# Designing a nanobody against a HicB family antitoxin

The target was a type II toxin-antitoxin system HicB family antitoxin from Lachnospiraceae, possibly a single domain of it.

Target sequence: MEKGNCYIYPAILTYEPQQEISVVFPDLNCATSGVDEKDAINSARELLECVLCGLKADNEDIPKPTNISDIKLKSNEKAVLIDFKC

Starting nanobody, numbered sequentially along the chain: QVQLVESGGGLVQAGGSLRLSCTASGYIDEILRMAWYRQAPGKERELVAAIRINGETEYADSVKGRFTISRDNTKNTVSLQMDSLKPEDTAVYYCNALIFNREIYIAEKFWGQGTQVTVSS

Co-folded model of the target and the binder:
């Protein structure tokens, strides 16, 4: 019986004028968006869950998260940590 | 091309009920979440209720106990049963879906055109 695990991945939010906030997970090569920061983070969490559950169901290796301090950001980008079942 | 079509809005007296429906059509891999938002004149759009693919629901505090969200995955349809309606529930109600496309690994949001709900006192 496995205990629930806490999965934490960095996501990059990109802010563009008059556009939704784009969200990318560099380690999982997947993306989503939100109308504001709260919505973007919520959408990112749902995407993270879906991708990780799919990898586990397929018995595939789960990529290691990049250290958030190692992510180089543009001036219109913000890095946030997104967690699943913590 | 994904489209969301809402139905069920209208005029109702306070204390009455309405049922909203929204159907997603087009190319759809996996709907992660379906939701209803509402926007009254001069106010910001707010979440009313959401339902995830696993059946987990979320409600705004102002509608708990009065509204029930439900989902039929075989028809890609979400419904909102609205009971004990109040004049402050008057708004345009928007259907929203977060849809994951496995081919490009993007989860994208789609919005309906909105349906008016008017609750008279």
């Amino acid at each position: 019986m496995e205990k629930g695990n806490c999965y934490i991945y960095p996501a990059i939010l990109t802010y563009e004028p008059q556009q939704e906030i784009s969200v990318v997970f560099p380690d999982l090569n997947c993306a989503t968006s939100g109308v504001d920061e709260k919505d973007a983070i919520n959408s990112a969490r749902e995407l993270l869950e879906c991708v990780l559950c799919g990898l586990k169901a397929d018995n595939e290796d789960i990529p290691k998260p990049t250290n958030i301090s190692d992510i180089k950001l543009k001036s219109n980008e913000k890095a946030v940590l997104i967690d699943f079942k913590c | 091309q994904v489209q969301l079509v809402e139905s069920g809005g209208g005029l109702v007296q306070a204390g009455g009920s309405l049922r909203l429906s929204c159907t997603a059509s087009g190319y759809i891999d996996e709907i992660l979440r379906m939701a209803w938002y509402r926007q009254a004149p001069g106010k910001e759009r707010e979440l009313v209720a959401a339902i995830r693919i696993n059946g987990e629901t979320e409600y705004a505090d102002s509608v708990k106990g009065r509204f029930t969200i439900s989902r039929d995955n075989t028809k890609n349809t979400v419904s909102l049963q609205m009971d004990s309606l109040k004049p402050e529930d008057t708004a345009v109600y928007y259907c929203n879906a977060l849809i994951f496309n496995r081919e490009i690994y993007i989860a994208e949001k789609f919005w309906g055109q909105g349906t008016q709900v008017t609750v008279s006192s």

Every structure and binding outcome here was predicted by computer, and none was measured.

## 1. A107Q

We began in the nanobody's CDR3, where A107Q likely made complex formation much less favorable. The alanine had hydrogen-bonded through its backbone to the target's strand at A31 and T32, while resting against helix residue L47. Glutamine gave no reliable pose, perhaps because its longer side chain was awkward between strand and helix.

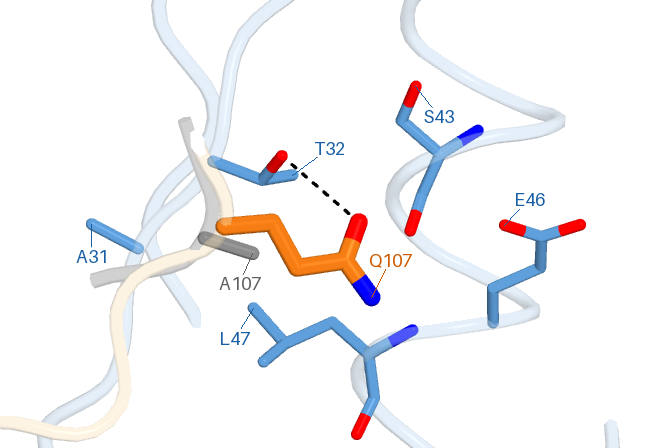
A107Q near target A31, T32 and L47, with the old side chain gray, the new one orange and the target's residues blue. In every panel, a dashed line is a polar contact in that particular model; a bond that most other predictions lack is treated as absent in the text.

## 2. I106V

With I106V next door, the target was predicted to be engaged better than by the incumbent, our best design so far. Isoleucine and valine both packed against target A31, and both suit a strand, so the contacts did not explain the gain. We carried V106 forward.

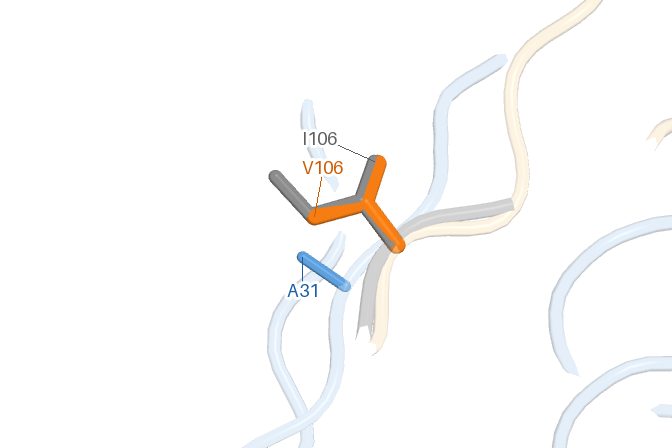
I106V beside target A31.

## 3. E30H

Then came E30H, in CDR1, and predicted affinity fell. The glutamate had only grazed target C50, and histidine kept no consistent contact. So slight a loss hardly accounted for the result.

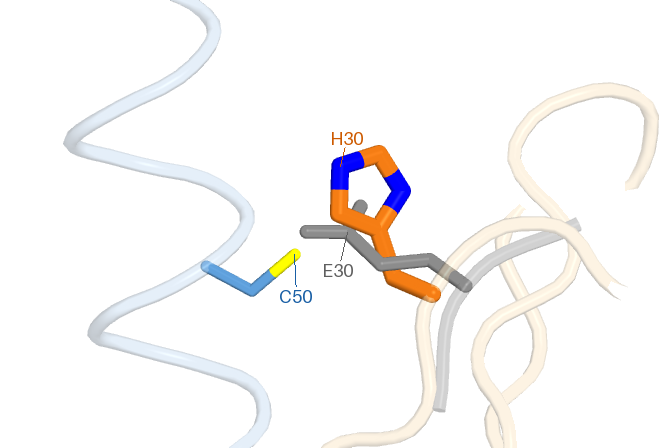
E30H with target C50.

## 4. A107M

A107M likely disfavored the complex strongly. Methionine could not be placed with confidence where alanine had met target A31, T32 and L47. It is hydrophobic where glutamine is polar, so polarity alone seemed not to be the trouble.

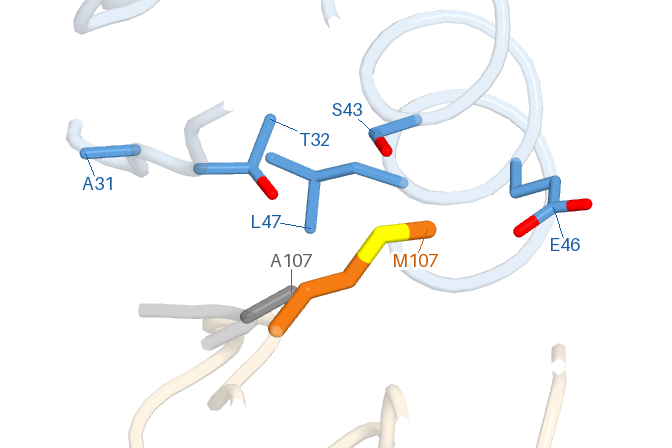
A107M among target A31, T32, E46 and L47.

## 5. R52M

With R52M in CDR2, modelled engagement was far worse than the incumbent's. The arginine had lain against target E46 and formed salt bridges with E46 and E49. Methionine left the pose uncertain, suggesting that this acidic stretch of helix needed a positive partner.

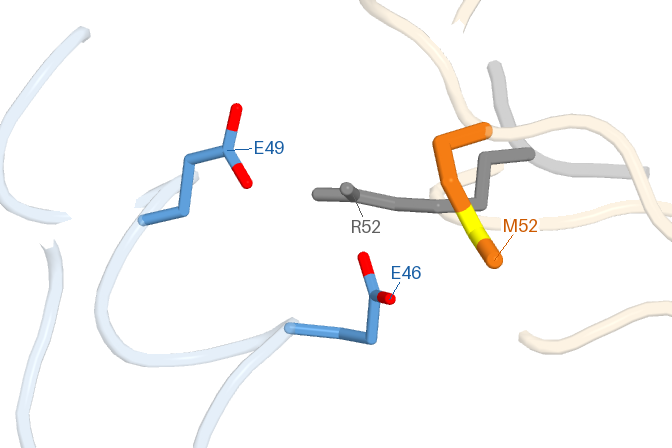
R52M facing target E46 and E49.

## 6. E30Q

Back in CDR1, E30Q left predicted affinity about where it was. Glutamine brushed target C50 just as glutamate had, so the negative charge appeared dispensable when the shape was preserved. The incumbent kept E30.

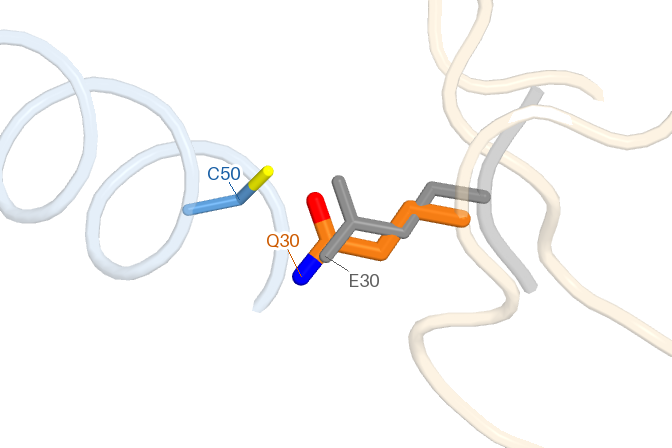
E30Q near target C50.

## 7. E30V

E30V likely set complex formation back a long way. Glutamate's light touch on target C50 gave way to a complex with no dependable pose. That contact could scarcely explain it, though a residue branched so near the backbone may have altered the loop's shape.

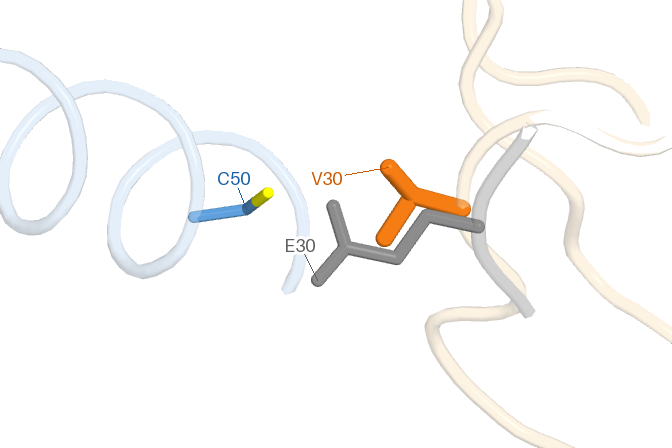
E30V alongside target C50.

## 8. F100I

With F100I in CDR3, the target was engaged less well in the prediction. The phenylalanine had covered L47, C50 and V51, a hydrophobic patch on the target's helix. Isoleucine yielded no trustworthy pose, which suggested that the broad, flat ring mattered as well as its hydrophobicity.

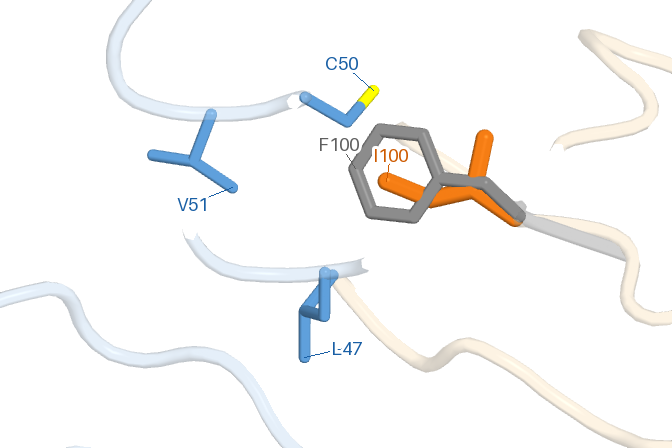
F100I at target L47, C50 and V51.

## 9. L32M

Next was L32M, in CDR1, and computed affinity worsened. Leucine had packed against target E46 and C50. Methionine kept those and reached L47, while the nanobody's R33 gained a hydrogen bond to target S43. The added contacts did not explain the decline, although a more flexible side chain may cost more to hold still.

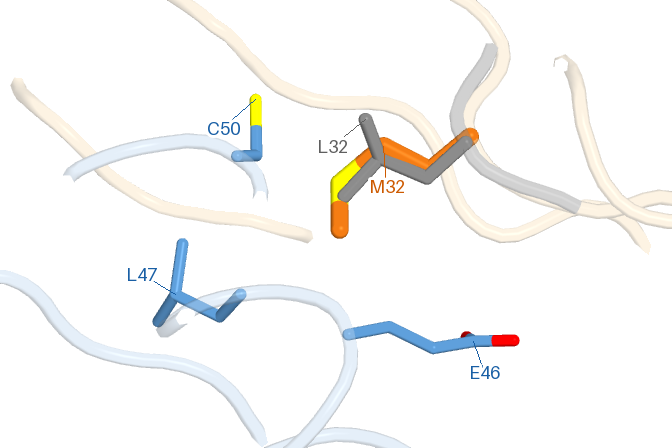
L32M with target E46, L47 and C50.

## 10. Y105R

Y105R, in CDR3, likely favored complex formation. Tyrosine had packed against target C30 and paired backbone to backbone with A31. Arginine preserved both, added packing against N29, and hydrogen-bonded to the backbone of L28 and N29.

Its long side chain is a good donor for backbone carbonyls, and that plausibly outweighed the hydrogen bond lost between nanobody K109 and target S43. The incumbent became I106V+Y105R.

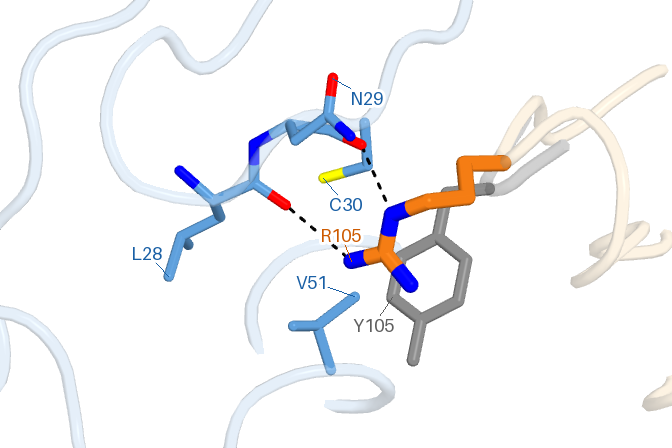
Y105R beside target L28, N29 and C30.

## 11. L32N

With L32N in place, predicted engagement dropped far below the incumbent's. Leucine had rested on target E46 and C50, whereas the shorter, polar asparagine produced no convincing pose. Taken with methionine, this suggested a preference for a compact hydrophobic side chain.

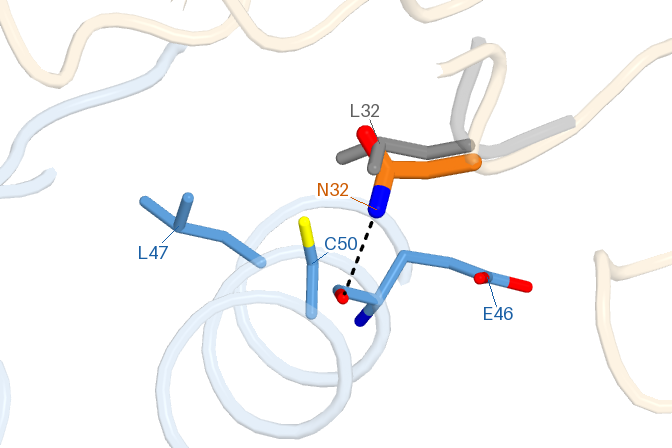
L32N near target E46, L47 and C50.

## 12. E30K

We then reversed a charge with E30K, and expected affinity declined. Lysine, like glutamate, only skimmed target C50, and nanobody K109 regained its hydrogen bond to target S43. Once again, the contacts offered no explanation for this position's behavior.

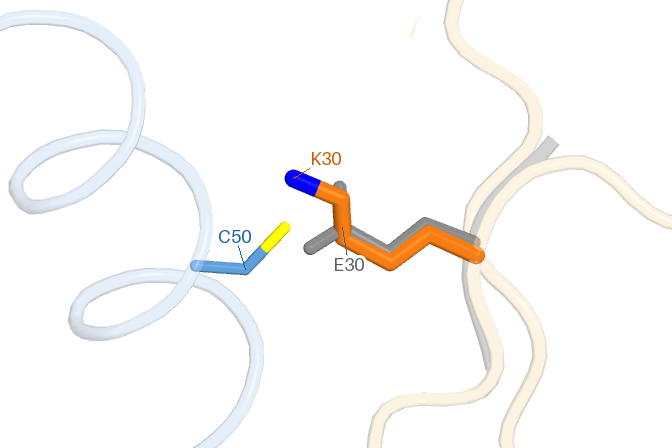
E30K next to target C50.

## 13. R105S

R105S likely worked against complex formation. Serine retained the backbone pairing with target A31 and the packing on C30, but gave up arginine's interactions with L28 and N29. Nanobody F100 also slipped off target V51. Neither serine nor tyrosine had bonded to the L28 and N29 backbone, which supported the idea that arginine's advantage lay there.

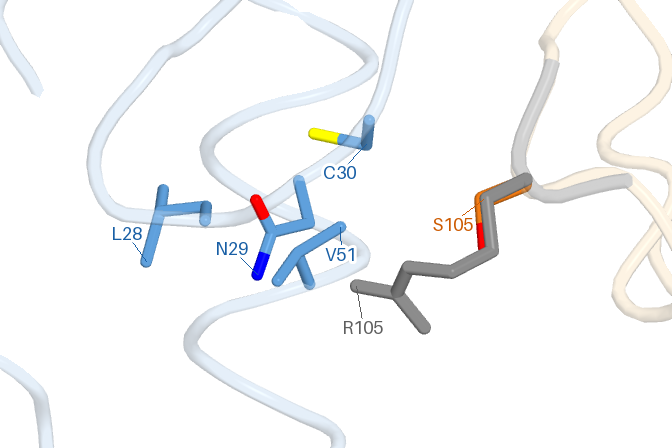
R105S with target L28, N29 and C30.

## 14. A107D

With A107D, the target was modelled as engaged far less well than by the incumbent. Alanine had maintained its backbone bonds to target A31 and T32, but aspartate gave no credible pose. Beyond the added bulk, a negative charge near target E46 may have been unwelcome.

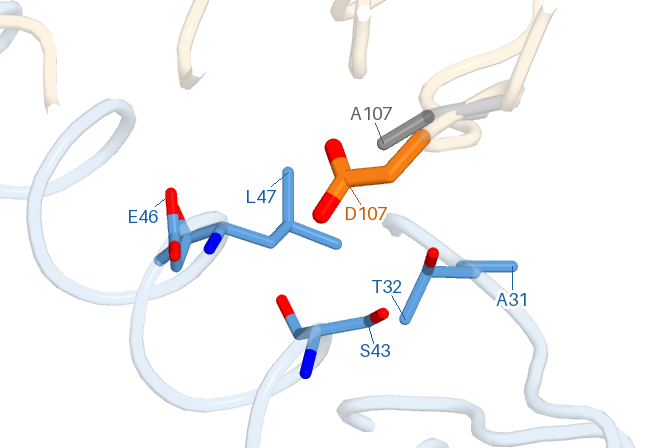
A107D laid onto the earlier design's pose, among target A31, T32, S43, E46 and L47.

## 15. F100E

For F100E, predicted affinity fell sharply. The ring that had covered target L47, C50 and V51 became a carboxylate, and no firm pose emerged. Burying a charge against a hydrophobic patch is costly, which could explain why this fared worse than isoleucine had.

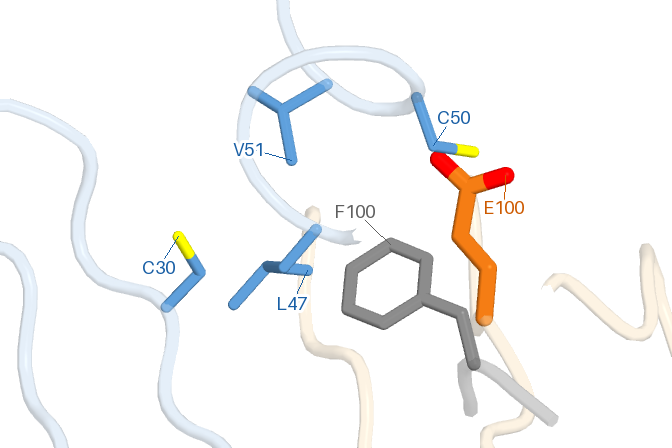
F100E facing target L47, C50 and V51.

## 16. F100N

F100N likely hindered complex formation. Asparagine made no lasting contact where phenylalanine had packed on target L47, C50 and V51. Elsewhere, nanobody L32 left target E46 and R105 lost its bond to the N29 backbone, although K109 recovered its bond to S43. The ring may therefore have helped seat other parts of the nanobody too.

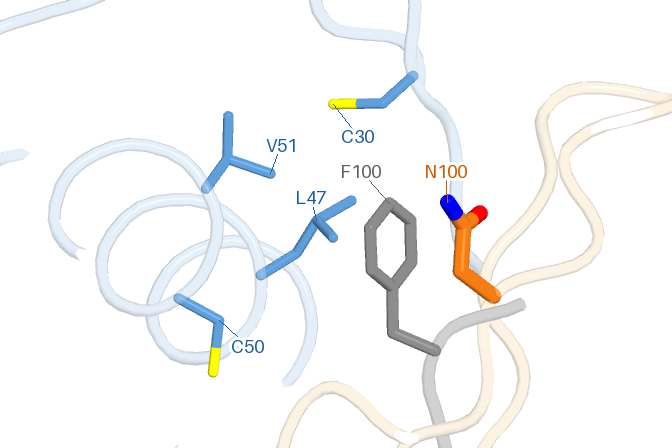
F100N near target L47, C50 and V51.

## 17. L98S

With L98S in CDR3, predicted engagement was better than the incumbent's. Leucine had packed against target S43 and E46, while serine had no persistent contact. Nanobody K109, however, gained hydrogen bonds to target S43 and the backbone of S33. Meanwhile, F100 lost its packing on V51, and R105 its packing on N29.

Removing bulk beside these polar target residues may have let CDR3 settle differently. The S43 bond alone seemed insufficient, since it had also appeared with E30K and F100N. We carried S98 forward.

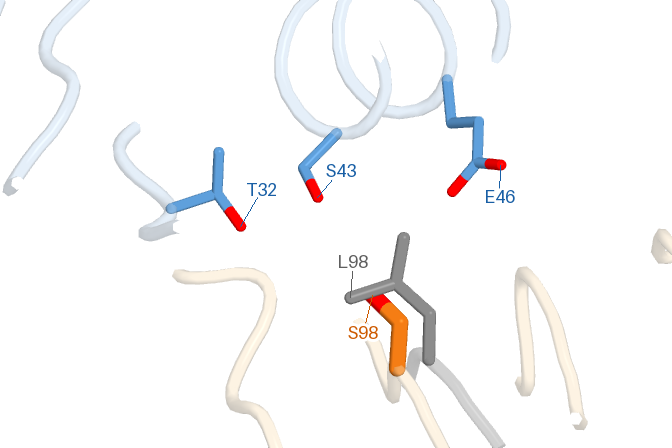
L98S beside target T32, S43 and E46.

## 18. A107L

With A107L, computed affinity went down. Leucine kept alanine's backbone bonds to target A31 and T32 and added packing against T32, E46 and L47. A larger residue could thus be accommodated, and it cost less than the earlier replacements had. The contacts did not explain the loss, though the bulk may have strained the fit between strand and helix.

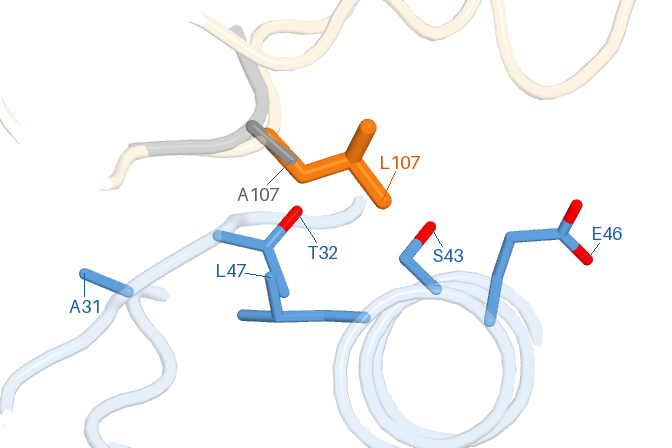
A107L among target A31, T32, E46 and L47.

## The best design and what the target wanted

The best design was L98S+Y105R+I106V. It was predicted to bind far better than the starting nanobody, with an interface modelled at moderate confidence.

Final sequence: QVQLVESGGGLVQAGGSLRLSCTASGYIDEILRMAWYRQAPGKERELVAAIRINGETEYADSVKGRFTISRDNTKNTVSLQMDSLKPEDTAVYYCNASIFNREIRVAEKFWGQGTQVTVSS

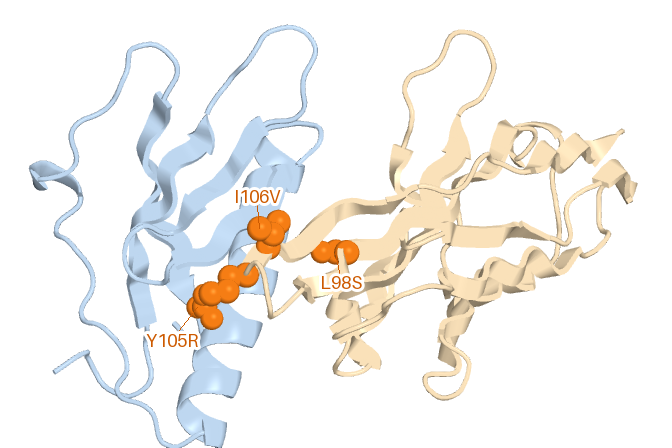
The whole final complex, with the target pale blue, the nanobody pale orange and the side chains changed from the start as orange spheres.

So what did the predictions favor? Along the target's strand, they favored CDR3 backbone pairing with A31, made by nanobody positions 105 and 107. Arginine at 105 also reached the backbone of target L28 and N29, valine was preferred to isoleucine at 106, and the small alanine at 107 outperformed every replacement tried.

On the target's helix, they favored hydrophobic cover for L47 and C50, from an aromatic ring at nanobody position 100 and a leucine at 32. The acidic residues nearby were met by positive side chains, with nanobody R33 and R52 at target E46, and K109 at D39. Of these, only R52 was tested, and its salt bridges were absent from the final model, so their importance remained an inference. A small serine at 98 did better than leucine, perhaps by making room for K109 to bond with target S33 and S43.

The predictions argued against bulk at 107, polar or charged residues at 100, asparagine at 32, losing the arginine at 52, and straying from glutamate or glutamine at 30. Nor did they reward contact for its own sake: L32M and A107L touched more of the target and fared worse, while L98S gave up its own contacts and fared better.